# Side-chain replacements in a nanobody against YbeY

The target is the endoribonuclease YbeY from the Patescibacteria group.

Target sequence: MISIEVMNLTKQKIAEKDVMLTIKKIIKKLRQKKGFSFLKTVDLSIAFIGEGEMKKINKKYRKINKPTDELSFLLSKTKTKLSGEILLCPTIINQKNYSLLTTHYSLKLNYLLAHAFLHLCGFDHKTNKQYKVMEKIAKKLY

Starting nanobody: EVQLVESGGGLVQAGGSLRLSCVASGITSGRFSMAWYRQPPGNERDWVATIPGMFTVYADSVKGRFTVSRDNAKNTLYLQMNSLEPEDTATYYCWDFRNKIWGQGTLVTVSS

A model of the two together, with the target as the first chain:
């Protein structure tokens, strides 16, 4: 069972239906891979928030006093269930170049959704090697 | 079936405080993506605050005066309203993002 809530808490236009479709595709593709049995049930919220709110949350939980493009919060993970929250800041996403072949916003968002969800699954990008592994997997999801 | 019931509305003097409750029944999950909206007399519903999970995001018009909290054990969402102004007069509704349902609303009247 996949239960997803998408919320736009900004004044910017967000194609919420496309976000919902993309994240469902990502989850379904990962479910087919070995080692992802914890994705049998997924309970996920995705919220688009402004720079000010992202800055406050990033300071509180990461101790970094500036906005970021994405924050992921794992709420629970069992053998068969994953529950978490993804926060996205469209203003920061618009400003960043993710080394994509295109700078279309929808492609940047798809890339970021895949990476945010992999973070919830336990992937890490603290090193360049970990980042490259995570990026390789993410490109196959969208 | 999920149902939402708001309570705590009433008549209050300007500068006063009220605390609203939204009780959700039929929910078994500990996670609770909810919002407060309000509808002033003769106007459209306006967003007040949303709690996607761990945090709350507020409309500019209520920042610093309103606080959202929740009790997951009671499946209850709260709205603490302080420093109330006549323009806060409205029917207040809670919204459940998962089930896409509204409560019946609770009327708040702020007199000057």
């Amino acid at each position: 069972m996949i239960s997803i809530e998408v919320m736009n808490l900004t004044k910017q236009k967000i194609a919420e239906k496309d976000v919902m479709l993309t994240i469902k595709k990502i989850i379904k593709k990962l479910r087919q891979k070995k080692g992802f049995s914890f994705l049998k049930t997924v309970d996920l919220s995705i919220a688009f928030i402004g720079e000010g709110e992202m800055k406050k949350i990033n300071k509180k939980y990461r101790k970094i006093n500036k906005p970021t493009d994405e924050l992921s919060f794992l709420l629970s993970k069992t053998k068969t269930k994953l529950s978490g929250e993804i926060l996205l800041c469209p203003t920061i996403i618009n400003q960043k170049n993710y080394s994509l072949l295109t700078t279309h916003y929808s492609l940047k968002l798809n890339y970021l959704l895949a990476h945010a969800f992999l973070h919830l699954c336990g992937f890490d990008h603290k090193t360049n090697k970990q980042y490259k592994v995570m990026e390789k997997i993410a490109k196959k999801l969208y | 079936e999920v149902q939402l019931v708001e309570s705590g509305g009433g008549l209050v003097q300007a500068g006063g405080s009220l605390r609203l409750s939204c009780v959700a029944s039929g929910i078994t999950s500990g996670r609770f993506s909810m919002a407060w909206y309000r509808q002033p007399p003769g106007n459209e519903r306006d967003w007040v605050a949303t709690i996607p999970g761990m945090f709350t995001v507020y409309a500019d018009s209520v920042k610093g005066r309103f606080t959202v909290s929740r009790d997951n054990a009671k499946n209850t969402l709260y709205l603490q309203m302080n420093s109330l102004e006549p323009e806060d007069t409205a029917t207040y509704y809670c919204w459940d993002f998962r089930n896409k349902i509204w409560g019946q609303g609770t009327l708040v009247t702020v007199s000057s």

The site on YbeY spans strands, a helical stretch and the loop residue L9. The strands present hydrophobic M7, A47, I49, F73, L75 and L87 alongside acidic E5, D43 and E85, while the helical part contributes E53, K56, I57 and Y61.

Numbering is sequential along each chain and follows no antibody scheme. All structures and binding outcomes here are computed rather than measured.

## F55D and F97V

Should F55D and F97V be made, recognition of the target is predicted to deteriorate sharply. In the starting nanobody, F55 of CDR2 rests against target I57, Y61, F73 and L87, and F97 of CDR3 against target E5 and M7. The candidate cannot be placed reliably. A charge among hydrophobic residues is a plausible cause, though the two replacements are not separated.

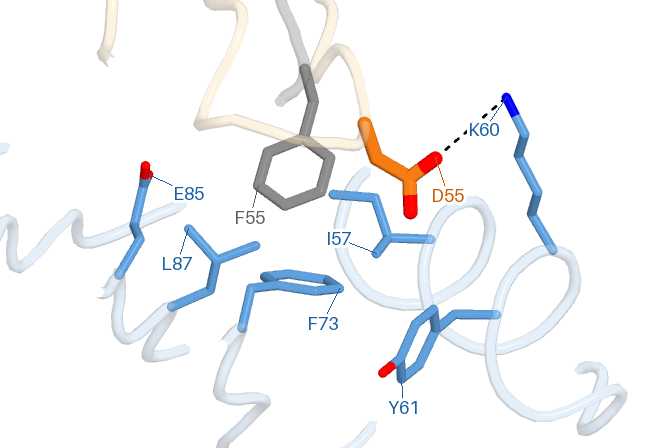
F55D beside target I57, Y61, F73 and L87, with the old side chain gray, the new one orange and target residues blue. In every panel, a dashed line is a polar contact in that particular model; some don't hold up in repeat predictions, and the text doesn't count them.

## R31Y and F97I

If R31Y and F97I go ahead, the working design is expected to be matched as a binder. In CDR1, tyrosine keeps the arginine's contact with target L75, while binder I97 retains target M7 but loses E5. Binder G53 gains a backbone hydrogen bond to target E85, as binder S33 loses its hydrogen bond to target E5 and binder M54 leaves target Y61. These shifts may cancel, and neither replacement is kept.

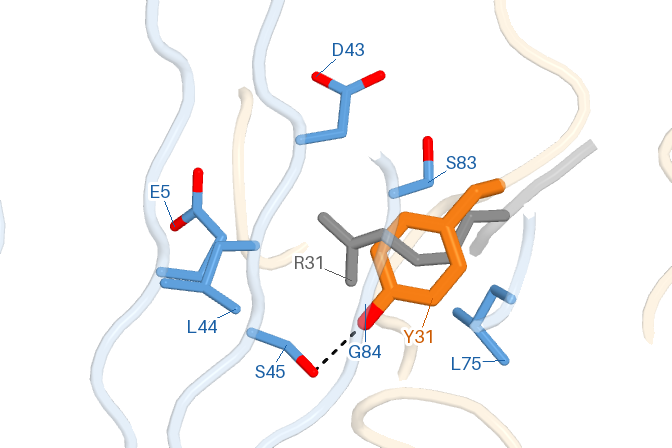
R31Y near target E5, D43 and L75.

## F55M

Versus the working design, F55M is predicted to bind far worse, and no dependable complex emerges. Methionine is hydrophobic too, so the surface formed by target I57, Y61, F73 and L87 seems to need the broad, rigid ring as well.

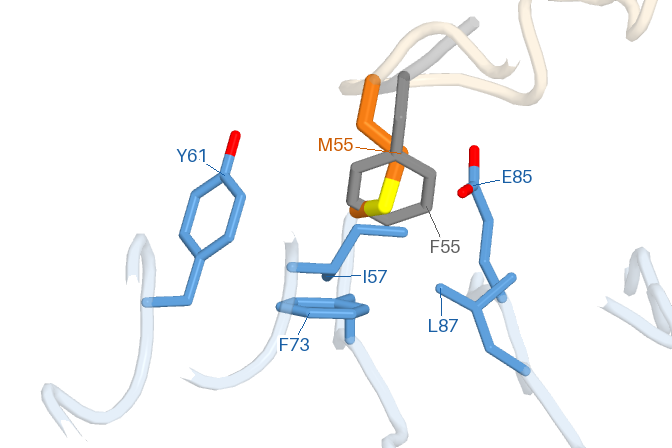
F55M among target I57, Y61, F73 and L87.

## F97W

Seemingly, the F97W candidate's computed affinity is about the same as the working design's. The larger ring still lies against target E5 and M7. Binder V57 picks up target I49, while binder P52 loses target A47. Extra bulk appears to be tolerated without reward, and F97 stays.

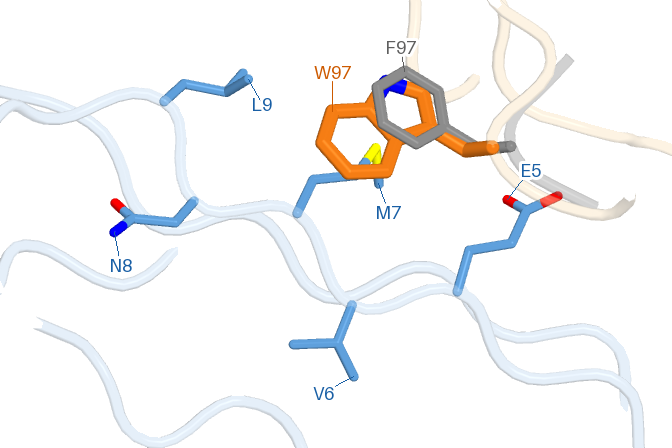
F97W beside target E5 and M7.

## R98Y

When R98Y is introduced into the working design, modelled binding is greatly weakened. This CDR3 arginine forms salt bridges with target E5 and D43, which a neutral tyrosine cannot supply. Their loss probably explains why the candidate has no trustworthy placement.

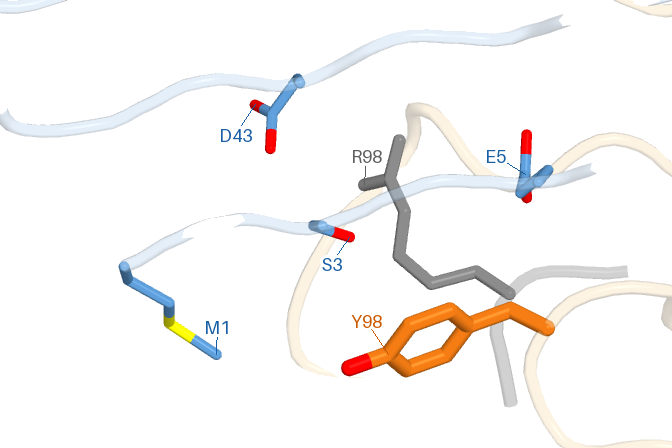
R98Y near target S3, E5 and D43.

## R31N

Should R31N be made, predicted recognition deteriorates. Binder R31 leans on target L75, as tyrosine also can. The shorter asparagine may fail to reach it in this design, but the complex is too uncertain to tell. The starting nanobody remains the working design.

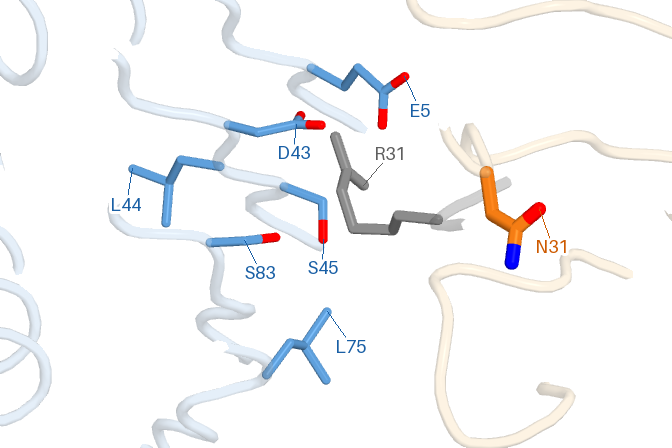
R31N near target E5, D43 and L75.

## M54Y

If M54Y goes ahead, the working design is expected to remain the better binder. Tyrosine at this CDR2 position preserves the contacts with target F73 and L75 and the backbone hydrogen bond to E85, but lacks methionine's contact with Y61. A flat, polar ring may fit here less well than an aliphatic chain.

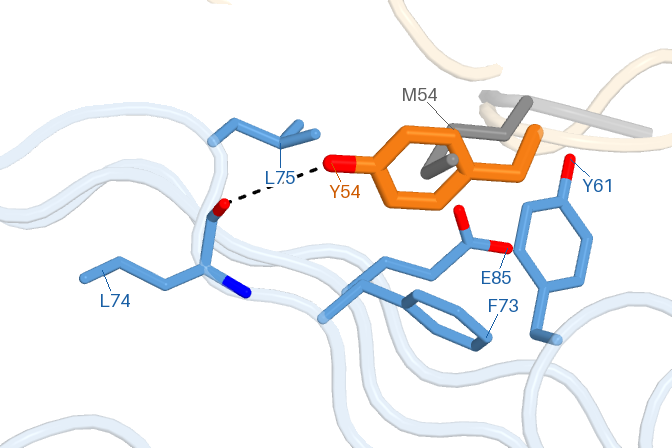
M54Y beside target Y61, F73, L75 and E85.

## G53K

Versus the working design, G53K binds better in the prediction. The CDR2 glycine only grazes target E85. Lysine forms salt bridges with target E5 and D43, lies along D43, L44, S45 and L75, and makes a backbone hydrogen bond to E85. Binder F55 also gains target E85, while binder M54 loses target Y61. A long, positive side chain apparently fills vacant space and complements the acidic patch. G53K is carried forward.

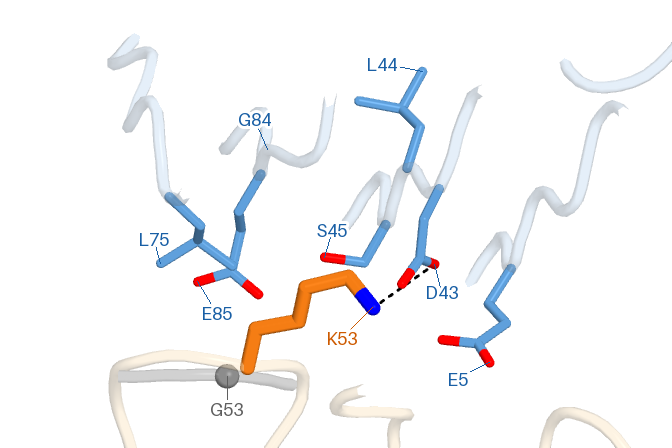
G53K with target E5, D43, S45, L75 and E85.

## M54L

The M54L candidate's modelled affinity appears higher than the working design's. Leucine touches the same target F73 and L75 and keeps the backbone hydrogen bond to E85, while binder F55 loses its contact with target E85. The contacts do not explain the gain, though a branched, less flexible chain may fit more snugly. M54L is kept.

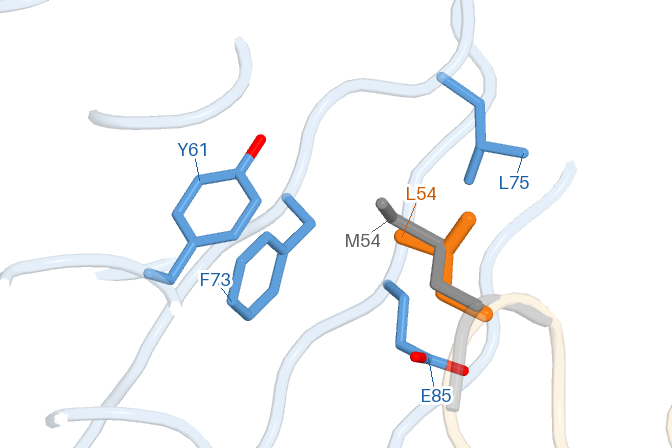
M54L beside target F73, L75 and E85.

## K53S

When K53S is introduced, predicted binding is much weakened. Serine merely brushes target L75 and E85, giving up the salt bridge to D43, the packing along D43 to S45 and the backbone hydrogen bond to E85. A new salt bridge from binder R31 to target E5 does not compensate, suggesting that lysine's reach and charge matter.

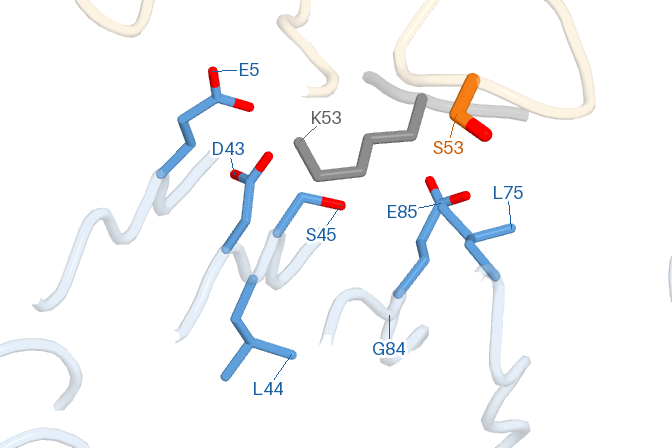
K53S with target D43, S45, L75 and E85.

## T50D and L54H

Should T50D and L54H be made, recognition is expected to deteriorate severely. In the working design's CDR2, T50 touches target L9, and L54 touches target F73 and L75. Both replacements bring more polar groups to hydrophobic partners, a likely mismatch, but the candidate yields no reliable structure to inspect.

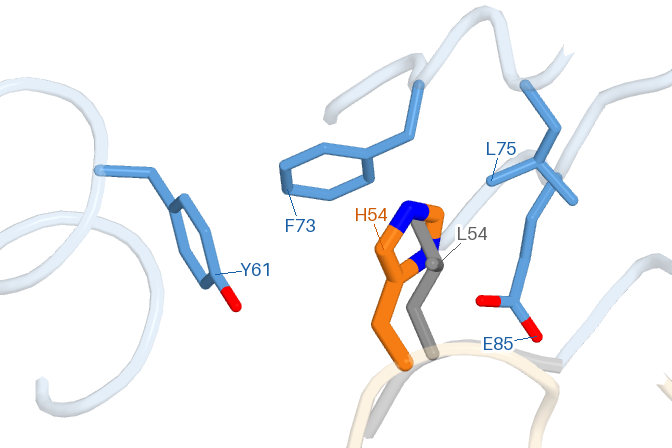
L54H, made together with T50D, near target F73, L75 and E85.

## L54H

If L54H goes ahead alone, the working design is still the better predicted binder. Histidine retains target F73 and hydrogen-bonds to E85, but loses L75. Binder K53 also stops packing against target D43 and L44. As with tyrosine, a polar ring seems ill suited here. The milder loss suggests that T50D adds harm of its own in the pair.

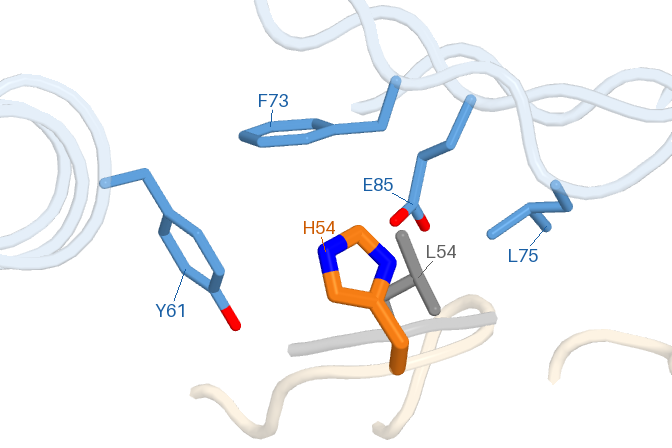
L54H beside target Y61, F73, L75 and E85.

## P52M

Versus the working design, P52M is computed to bind better. In CDR2, methionine keeps proline's contact with target M7 and trades A47 for E85. Framework W47 of the binder now meets target L9, while binder S33, K53 and V57 lose packing against target E5, L44 and L9, respectively. The mixed changes give no clear explanation, although removing proline may let the loop settle differently. P52M joins the working design.

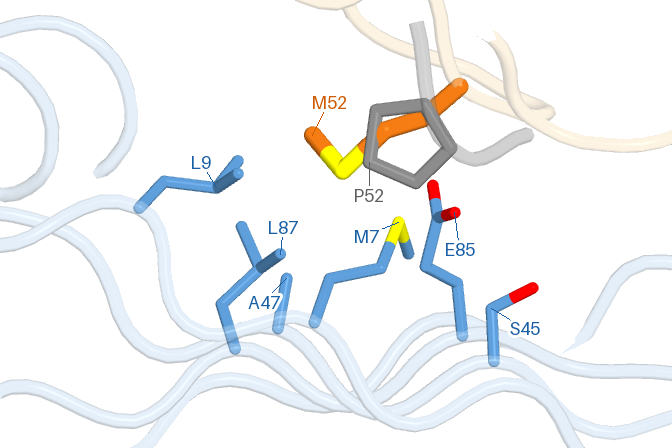
P52M among target M7, A47, E85 and L87.

## R31D and V57F

Seemingly, the candidate with R31D and V57F has higher predicted affinity than the working design. Binder position 31 now has no lasting target contact as either arginine or aspartate. In CDR2, valine touches only target E53, whereas phenylalanine also reaches L9, I49, I57 and L87. Binder M52 gains target A47, and binder K53 loses packing against target E85. The ring's hydrophobic coverage is the likelier source of the gain, but neither replacement is tested alone. Both are kept.

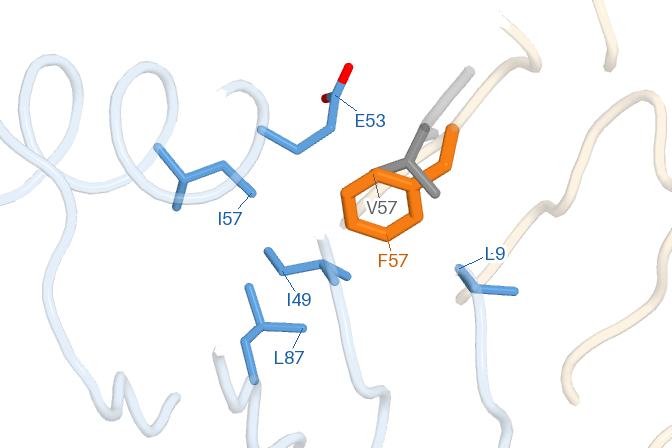
V57F among target L9, I49, E53, I57 and L87.

## G30K

When G30K is introduced, modelled binding is left essentially unchanged. Neither glycine nor lysine at this CDR1 position engages the target consistently, so the added charge presumably finds no partner. G30 stays.

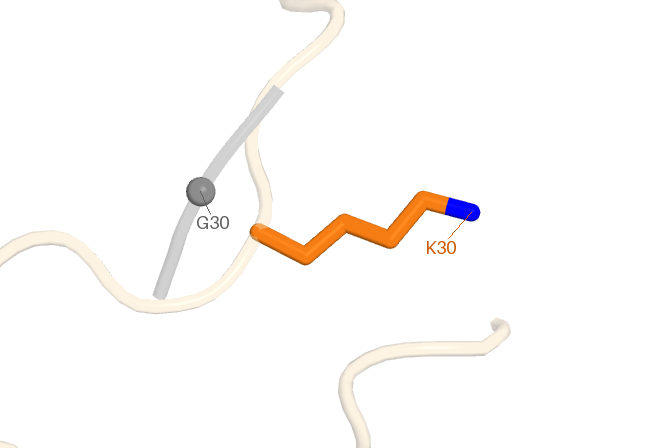
G30K, with no target residue near enough to draw.

## S33N

Should S33N be made, recognition is predicted to continue much as before. The CDR1 serine hydrogen-bonds to target E5 and touches M7. Asparagine does both, adding packing against target E5 and a hydrogen bond to S45, but drops a backbone hydrogen bond to E5. The exchange looks even, and S33 stays.

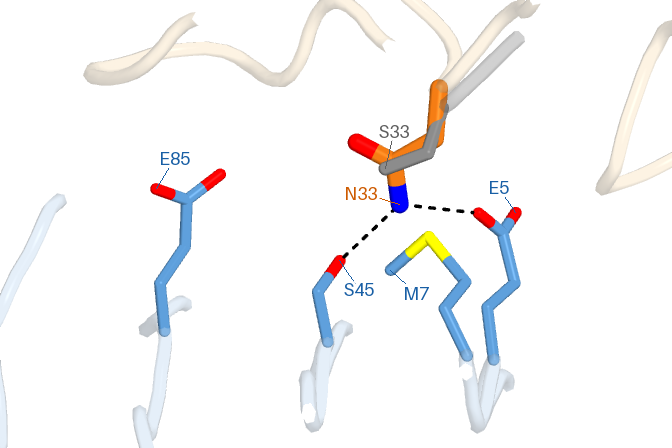
S33N beside target E5, M7 and S45.

## The resulting design

The best design carries R31D, P52M, G53K, M54L and V57F. It is predicted to bind far better than the starting nanobody, with a confidently modelled interface.

Final sequence: EVQLVESGGGLVQAGGSLRLSCVASGITSGDFSMAWYRQPPGNERDWVATIMKLFTFYADSVKGRFTVSRDNAKNTLYLQMNSLEPEDTATYYCWDFRNKIWGQGTLVTVSS

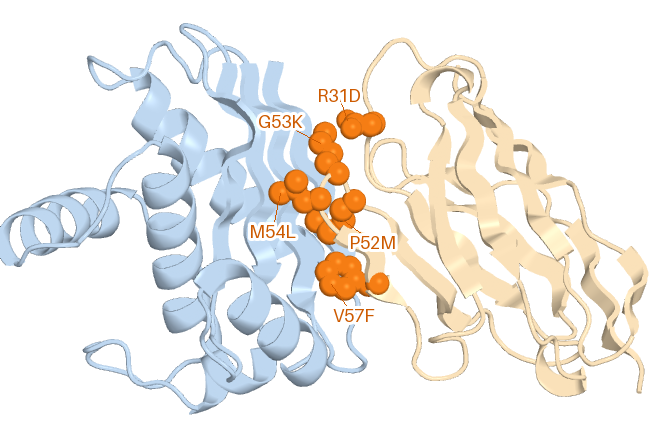
The whole final complex, with the target pale blue, the binder pale orange and side chains that differ from the start as orange spheres.

## What YbeY wants from a binder

The predictions favor an interface carried by a largely hydrophobic CDR2. Binder position 55 prefers phenylalanine against target I57, Y61, F73 and L87. Position 54 prefers leucine against target F73 and L75, and position 52 does better with methionine than proline beside target M7. Binder F57 extends this surface toward target L9 and I49, though its benefit is seen only together with R31D.

They also favor long, positive side chains at the acidic patch, with binder K53 paired to target D43 and binder R98 to target E5 and D43. Binder positions 30, 33 and 97 tolerate the replacements tried, and the role of position 31 seems to depend on the surrounding design.

The predictions argue against removing the ring at binder position 55, placing polar rings at 54, giving up the positive side chains at 53 or 98 and, less certainly, putting an acid at 50.